# Reshaping an antibody's interface with SdhE

The surface this antibody Fv covers on SdhE, an FAD assembly factor from Gammaproteobacteria, centres on an arginine-rich stretch where a short loop joins two helices. Acidic and hydrophobic side chains lie alongside it. All structures and changes in binding described here are predictions, not measurements.

Target sequence: MSRLRWRCRRGMRELDLLLEHFLAGGYGALDDAGRKRFEELLGEQDDILFGWFYQGEMPADAEMARLVEQIRNDFGLSR

Starting antibody: VH: EVQLQQSGPVLVKPGASVKISCKASGYDVTDDYMHWVRQSNGKSLEWIGRINFYDGKTSYKHNFKDKASLTVDKSSSTAYMELHSLTSEDSAVYYCARHFGDYWGQGTTLTVSS VL: QAVVTQESALTTSPGETVTLTCRSSTGAVTEGHFANWVQEKPDHLFTGLIAGTRIRFPGVPARFSGSLIGDKAALTITGAQTEDEAIYFCALPEGYTDVFGGGTKLTVL

This is the structural model for those sequences.
Amino acid sequence: MSRLRWRCRRGMRELDLLLEHFLAGGYGALDDAGRKRFEELLGEQDDILFGWFYQGEMPADAEMARLVEQIRNDFGLSR
Amino acid sequence: EVQLQQSGPVLVKPGASVKISCKASGYDVTDDYMHWVRQSNGKSLEWIGRINFYDGKTSYKHNFKDKASLTVDKSSSTAYMELHSLTSEDSAVYYCARHFGDYWGQGTTLTVSS
Amino acid sequence: QAVVTQESALTTSPGETVTLTCRSSTGAVTEGHFANWVQEKPDHLFTGLIAGTRIRFPGVPARFSGSLIGDKAALTITGAQTEDEAIYFCALPEGYTDVFGGGTKLTVL
């Protein structure tokens, strides 16, 4: 948890609050594959993540795209 | 209870340097950022910069890159801002604020007077 | 560099609903602008109210809400109280930085 929280603190408030909100919410409902995919997501560059969460860009991988949508919905972002 | 306690008011002459402290308590500062903001002439807020407690990584507003130097001491949960080559235009109240802006320090009044 | 614009002053009465707005010079305020709201009470007492357009911080009264209205971010106080008399700043992050509005002085008579 504390290492995972550290990886969510990227210094960009738009990402940091959204990711921390997910850790406190929907993360707990993820299965093992979902949790591993979340760790892969945290390996992305900040500008890529900003594009996925806020600019309508989509990951190429369908399961990653579903996770991105889940995180967006958990935070309450409109489509 | 989260608190950000800043060092007291400072009166200095032009050309001096000062160091302002911000001691965090009531939460774990590990991996957190501290932001610095100043309020000039009663209303205007300007973001100065931020620093990560874990690795000391900083970002500054362009116009403050040569004015401010941010450091941290993780063992005391204290962030520092050093201000260099002070002029009367630097007279303001300086604040530290938690990363999300929910808690702010009480402010440090800096007066630069000839 | 974006300029963030707020009403300079507004007046309301106890029990009334009042809305403060926040405009960006770069265009419509969207979720990605990540609007934040901060309250300044007398003797430089700053407290965060809202982050990410609508997320209230713990301990912030429910009468405060954030939203997007048209092309602006908005802070609405539903049932204003005399203690809500304060200056309210909007901030729009740009990457790792912040751009503050000029603040709205709210008077509650």

Antibody residues are marked HC (heavy chain) or LC (light chain) and numbered sequentially along each chain; unmarked residues belong to the target. Each design is made from, and compared with, the best so far, called the template.

## Design 1: HC His99Asn, LC Gly95Asn, LC Asp98Tyr

HC His99 rests against Gly11 and hydrogen-bonds to Arg13 and Asp16. LC Gly95 grazes Met12 and Glu14, while LC Asp98 forms a salt bridge with Arg13. The predicted verdict on mutating them together is a loss. No reliable binding pose emerges. Removing the charge that pairs with Arg13 may contribute, but the mutations cannot be separated.

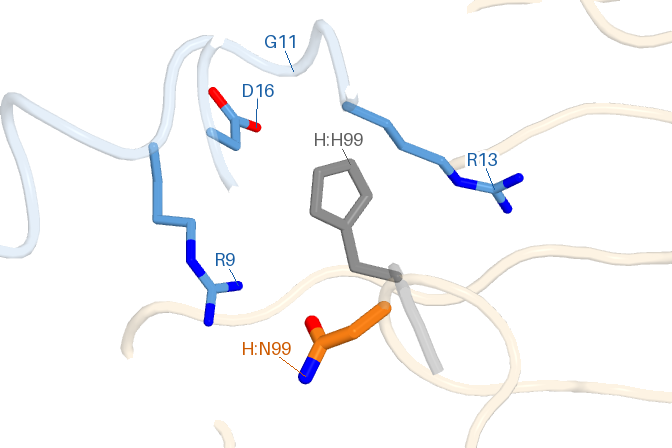
HC His99Asn laid onto the template's pose near Arg9, Gly11, Arg13 and Asp16, with the old side chain gray, the new one orange and target residues blue. These views use one predicted model apiece and draw its polar contacts as dashes; a bond that most other predictions lack is treated as absent in the text.

## Design 2: LC Phe34Arg, Gly95Phe, Asp98Thr

LC Phe34 lies against Arg13, Glu14, Leu17, Tyr54 and Phe75, and changes along with the glancing LC Gly95 and salt-bridging LC Asp98. According to the model, this combination likely diminishes binding. The pose is uncertain. Arginine may suit this partly hydrophobic patch poorly, and Arg13 again loses its acidic partner.

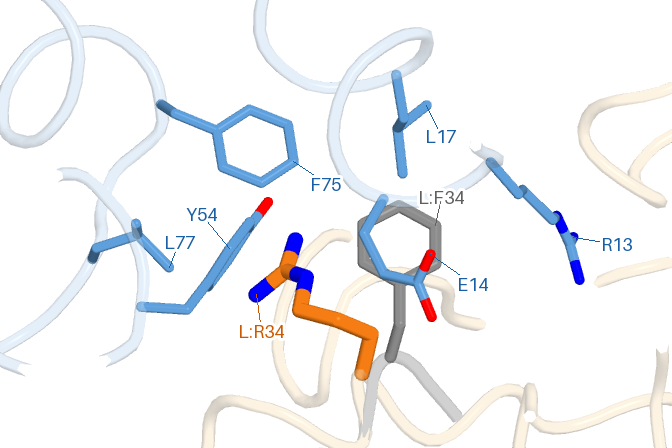
LC Phe34Arg with Arg13, Glu14, Leu17, Tyr54 and Phe75.

## Design 3: HC Tyr33Ile, HC His99Asp, LC Pro93Asp

HC Tyr33 covers Arg9, Arg10 and Gly11, HC His99 bonds to Arg13 and Asp16, and LC Pro93 brushes Glu14. Once these mutations are in, affinity is expected to be lower. The complex cannot be modelled dependably. Losing the broad tyrosine ring or placing an acid near Glu14 could each be costly.

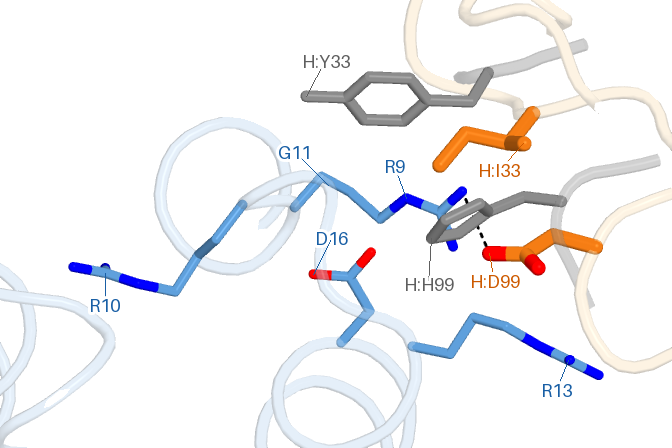
HC His99Asp and Tyr33Ile with Arg9, Arg10, Gly11, Arg13 and Asp16.

## Design 4: HC His99Asp

The histidine touching Gly11, Arg13 and Asp16 now changes alone. Put simply, the antibody is predicted to stick about as tightly as before, and the template stays. The aspartate keeps the backbone hydrogen bond to Arg13 and trades the Gly11 and Asp16 contacts for a salt bridge with Arg9. These changes appear to cancel, so this mutation alone does not account for design 3.

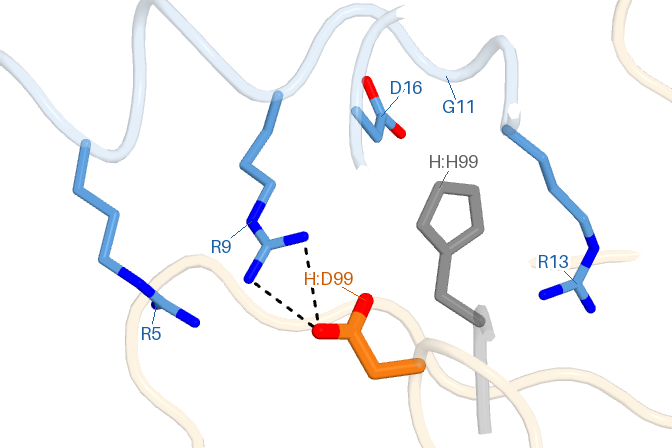
HC His99Asp with Arg9, Gly11, Arg13 and Asp16.

## Design 5: HC Phe100Met

HC Phe100, in CDR-H3, sits against Arg9, Asp16 and Leu17. Methionine leaves the predicted hold on the target looser than the template's. With no trustworthy pose, there are no contacts to explain why.

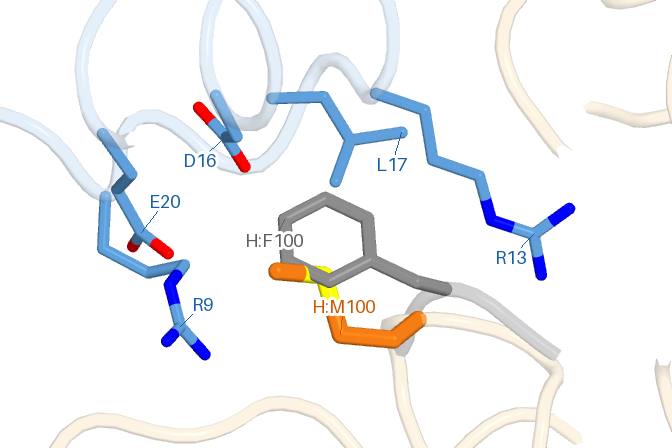
HC Phe100Met with Arg9, Arg13, Asp16 and Leu17.

## Design 6: HC His99Val, LC Phe34Gly, LC Ile55Leu

These mutations replace the histidine bonded to Arg13 and Asp16, and both LC residues touching Phe75. In a word, the prediction is worse. The antibody's placement is unclear. Glycine removes the whole ring of LC Phe34, a plausible cost, though the other mutations may share responsibility.

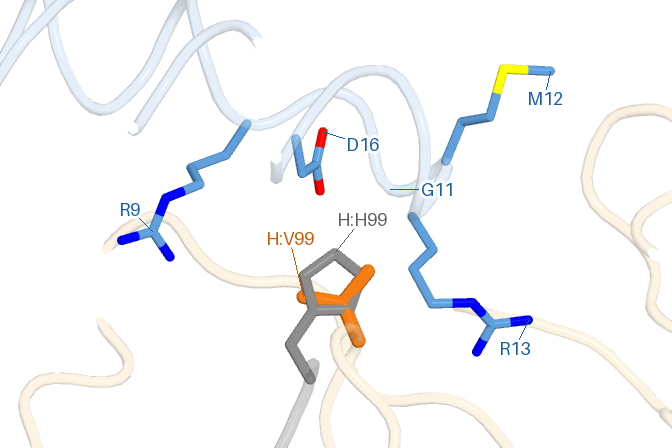
HC His99Val with Gly11, Met12, Arg13 and Asp16.

## Design 7: LC Tyr96Lys

LC Tyr96, in CDR-L3, lies over Gly11 and Met12 and hydrogen-bonds to Asp46. The computed verdict on lysine is a loss. No firm pose results. Lysine could in principle pair with Asp46, but it lacks the flat ring that probably fits this loop.

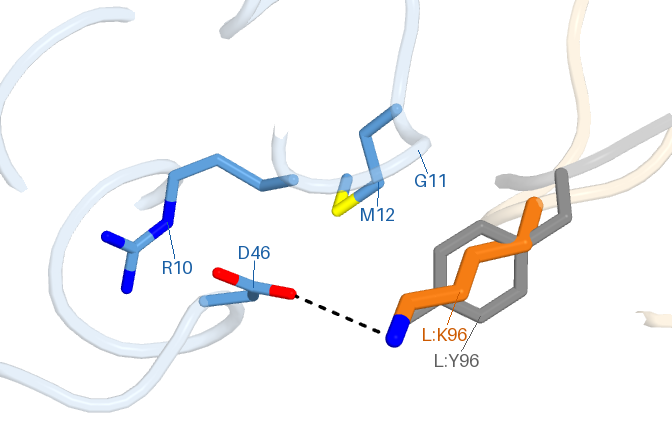
LC Tyr96Lys with Arg10, Gly11, Met12 and Asp46.

## Design 8: HC Tyr33Arg

The tyrosine covering Arg9, Arg10 and Gly11 becomes arginine. From what the model says, this likely weakens binding. The pose is again unreliable. Losing the ring may be enough, and a positive charge beside the target's arginines could add repulsion.

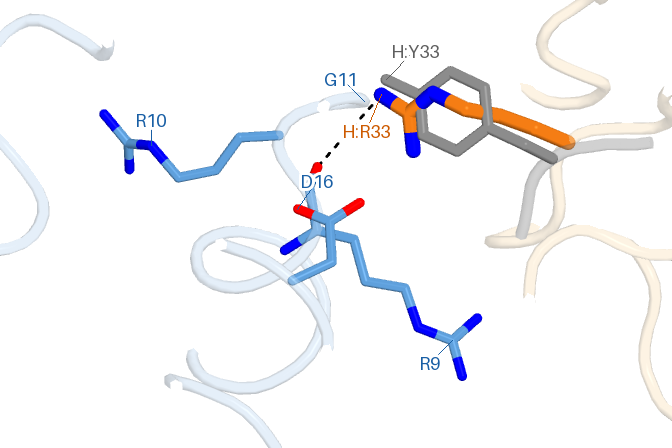
HC Tyr33Arg with Arg9, Arg10, Gly11 and Asp16.

## Design 9: HC Arg50His, LC Gly95Phe

HC Arg50 touches Gly11, while LC Gly95 only skims Met12 and Glu14. With both mutations in place, predicted affinity is higher, and this becomes the template. HC His50 keeps the Gly11 contact, LC Phe95 settles against Met12, and HC Tyr33 gains a hydrogen bond to the Arg9 backbone. Filling space beside Met12 and reducing positive charge near a basic loop could both help. The same phenylalanine appeared in design 2, a reminder that a group's result does not judge each member.

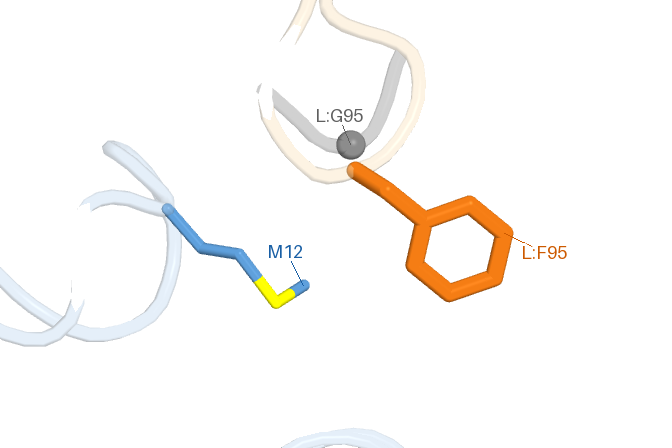
LC Gly95Phe with Met12.

## Design 10: HC Tyr33Asp

In the new template, HC Tyr33 both covers the Arg9 to Gly11 loop and hydrogen-bonds to its backbone. Simply put, aspartate is predicted to make the antibody stick less tightly. It forms a salt bridge with Arg9 but gives up the tyrosine's packing and backbone bonds. Since either charge fares worse here, the ring's fit probably matters more than charge.

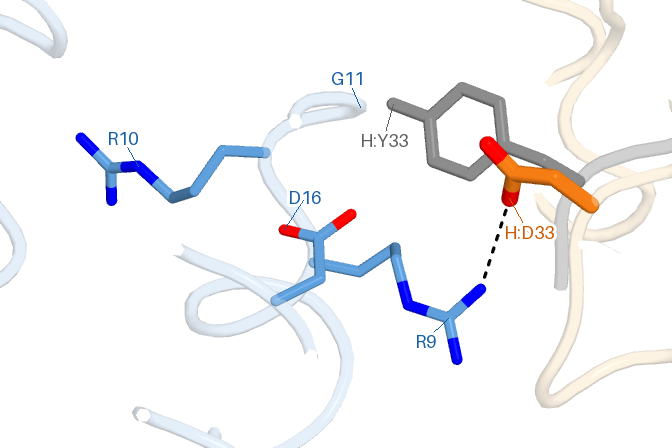
HC Tyr33Asp with Arg9, Arg10 and Gly11.

## Design 11: LC Tyr96Arg

Arginine replaces the tyrosine that contacts Gly11, Met12 and Asp46. This leaves the modelled grip looser than the template's. The arginine touches Met12, salt-bridges to Asp46 and bonds to the Arg10 backbone, but the Gly11 contact disappears, as does HC Tyr33's bond to Arg9. The new polar contacts apparently do not make up for the ring.

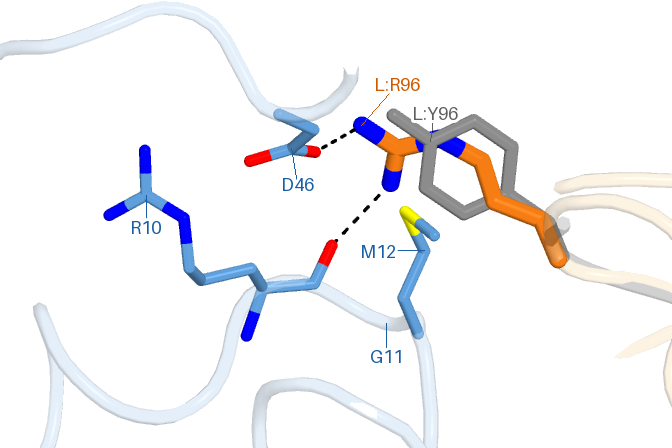
LC Tyr96Arg with Arg10, Gly11, Met12 and Asp46.

## Design 12: HC Asp31Val

HC Asp31, in CDR-H1, forms a salt bridge with Arg5 and leans on Trp6. Summed up in a word, valine is predicted to be better, and it joins the template. It nestles against both residues, while HC Asp28 takes over the salt bridge with Arg5. A nonpolar side chain likely suits the tryptophan, and the charge pairing survives through a neighbour.

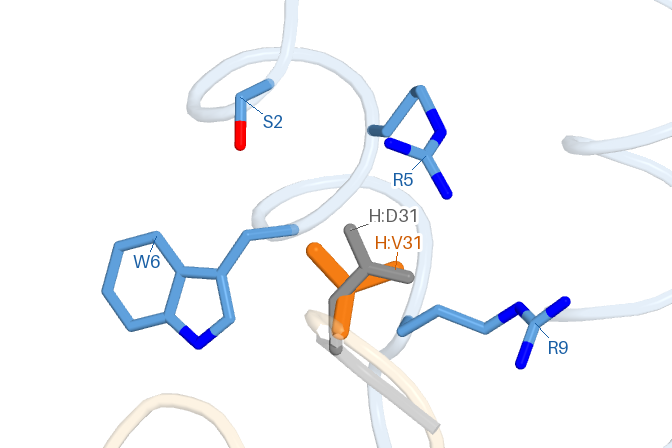
HC Asp31Val with Arg5, Trp6 and Arg9.

## Design 13: HC Val31Asp, LC Pro93Ser, LC Phe95Gly

HC Val31 contacts Arg5 and Trp6, LC Pro93 contacts Glu14, and LC Phe95 contacts Met12 and Asp47. The predicted verdict on this trio is a large loss. LC Ser93 hydrogen-bonds to Glu14 and HC Asp31 regains its salt bridge, but LC Gly95 hardly reaches the target, and HC Asp55 loses Trp6. Reversing mutations from both earlier gains probably costs packing, though the serine's share is unknown.

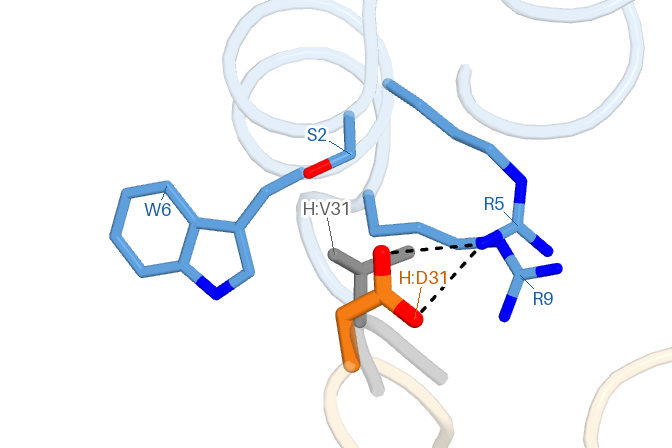
HC Val31Asp with Arg5, Trp6 and Arg9.

## Design 14: HC Phe100Lys

In the template, HC Phe100 lies against Arg9, Arg13, Asp16 and Leu17. The model indicates that lysine likely enhances binding, so it is carried forward. The lysine only brushes Leu17. Elsewhere, HC His99 closes on Arg13 and LC Glu31 engages Leu77 and Ser78, while HC His35 loses its bond to Arg13. These contacts do not clearly explain the gain, or why methionine fared differently in the starting antibody.

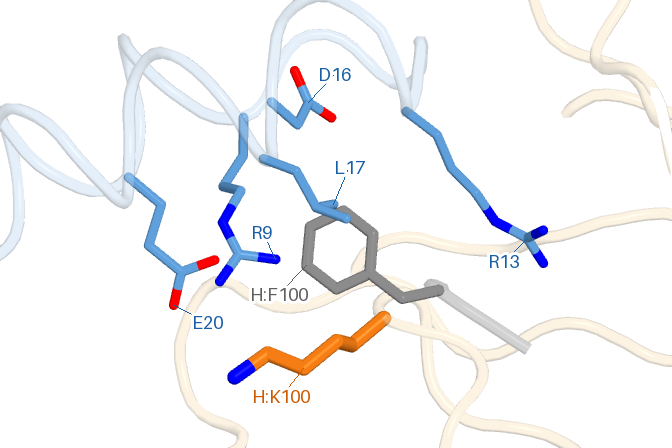
HC Phe100Lys with Arg9, Asp16, Leu17 and Glu20.

## Design 15: HC Asp32Phe

HC Asp32 forms a salt bridge with Arg9. Once phenylalanine takes its place, affinity is expected to be far lower. No convincing pose remains. Arg9 probably needs its acidic partner, and the bulky ring may also crowd the site.

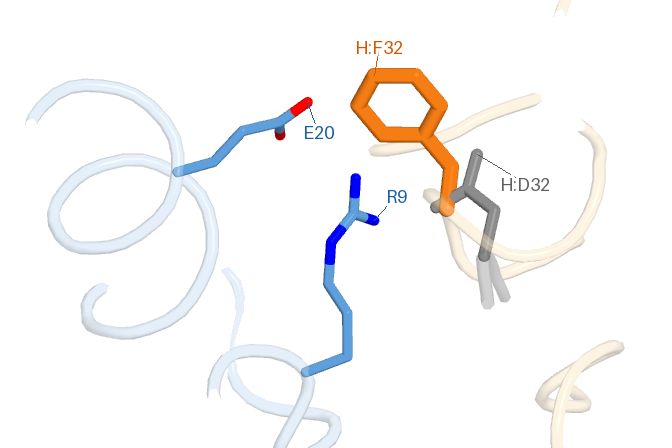
HC Asp32Phe laid onto the template's pose near Arg9 and Glu20.

## Design 16: LC Tyr96Pro

Proline replaces the tyrosine spanning Gly11, Met12 and Asp46. In plain terms, the antibody is predicted to stick much less tightly. Proline makes no lasting contact with the target, and although LC Phe95 now reaches Gly11, HC Tyr33 loses Arg10. Both the ring and its hydrogen bond are gone, and proline may also distort CDR-L3.

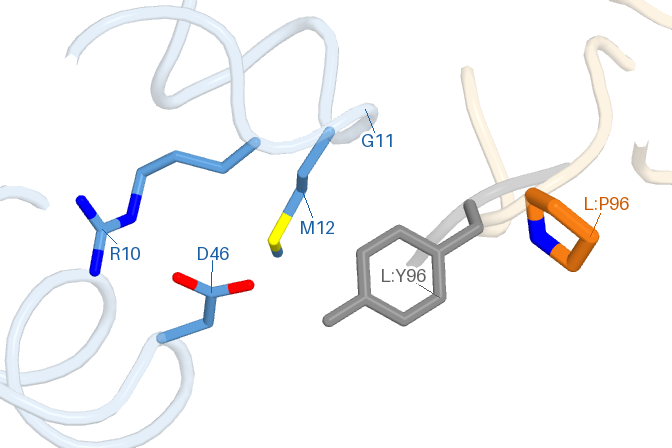
LC Tyr96Pro with Arg10, Gly11, Met12 and Asp46.

## Design 17: LC Ile55Leu, Glu94Tyr, Phe95His

LC Ile55 touches Phe75, LC Glu94 has no consistent partner, and LC Phe95 rests on Met12. Together the mutations leave the predicted hold tighter, and all enter the template. LC Leu55 contacts His21 as well as Phe75, while LC Tyr94 grazes Glu14. LC His95 fits against Met12 and Phe50 and hydrogen-bonds to Glu14, and LC Arg54 gains a bond to the Gly76 backbone. A ring that also makes hydrogen bonds seems well suited here, and removing an acid near Glu14 may help, but no mutation is isolated.

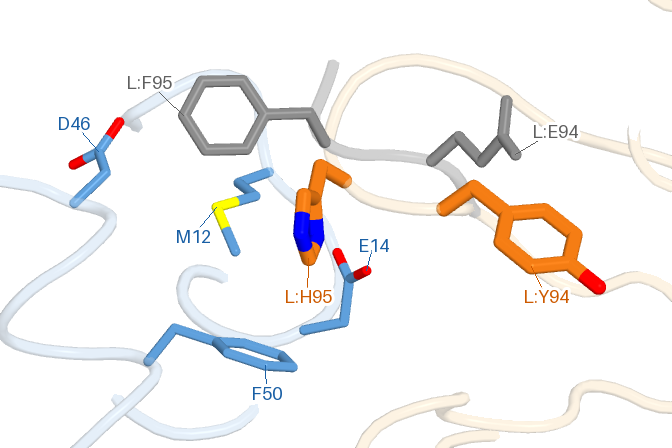
LC Phe95His and Glu94Tyr with Met12, Glu14, Asp46 and Phe50.

## Design 18: LC Glu31Phe

LC Glu31 lies against Leu77 and Ser78, hydrogen-bonding to the serine's side chain and backbone. The one-word prediction for phenylalanine is worse, so the template stays. The ring keeps only the Leu77 contact, and LC Leu55 loses His21. This edge of the site appears to favor hydrogen bonding over added hydrophobic bulk.

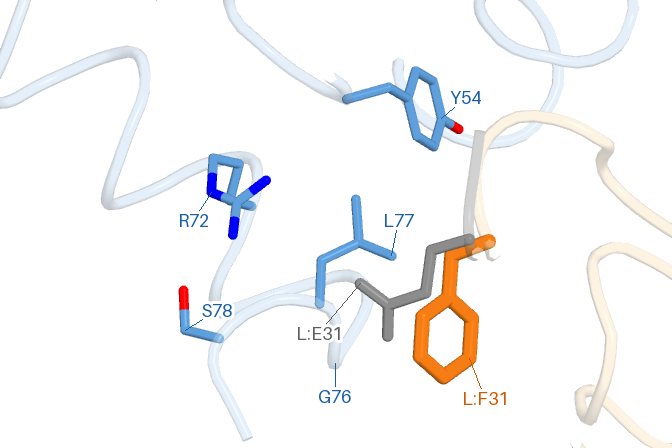
LC Glu31Phe with Tyr54, Gly76, Leu77 and Ser78.

## The resulting antibody

Design 17 is the best overall, with a confidently modelled interface and far better predicted binding than the start. It carries HC Asp31Val, Arg50His and Phe100Lys, with LC Ile55Leu, Glu94Tyr and Gly95His.

Final antibody: VH: EVQLQQSGPVLVKPGASVKISCKASGYDVTVDYMHWVRQSNGKSLEWIGHINFYDGKTSYKHNFKDKASLTVDKSSSTAYMELHSLTSEDSAVYYCARHKGDYWGQGTTLTVSS VL: QAVVTQESALTTSPGETVTLTCRSSTGAVTEGHFANWVQEKPDHLFTGLIAGTRLRFPGVPARFSGSLIGDKAALTITGAQTEDEAIYFCALPYHYTDVFGGGTKLTVL

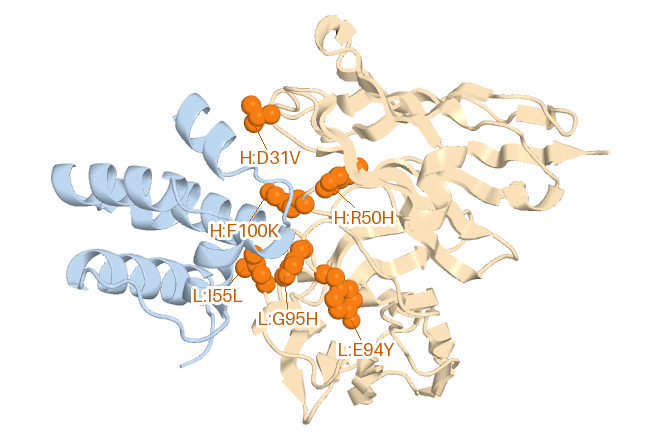
The whole final complex, with the target pale blue, the antibody pale orange and side chains that differ from the start as orange spheres.

## What SdhE wants from a binder

The predictions favor aromatic cover over the loop from Arg9 to Met12, supplied by tyrosines at HC 33 and LC 96 that both pack and hydrogen-bond. They also favor an acid at HC 32 for Arg9 and a small hydrophobic residue at HC 31 against Trp6.

Support is less direct for a ring at LC 95 beside Met12, histidine at HC 50, leucine at LC 55, and keeping LC Phe34 and Asp98, since these changed only in groups. HC 99 accepts histidine or aspartate, and lysine is favored at HC 100 for unclear reasons.

The predictions argue against replacing HC Tyr33 or LC Tyr96, even to gain a salt bridge. They likewise disfavor putting phenylalanine in place of the acids that pair with Arg9 and Ser78.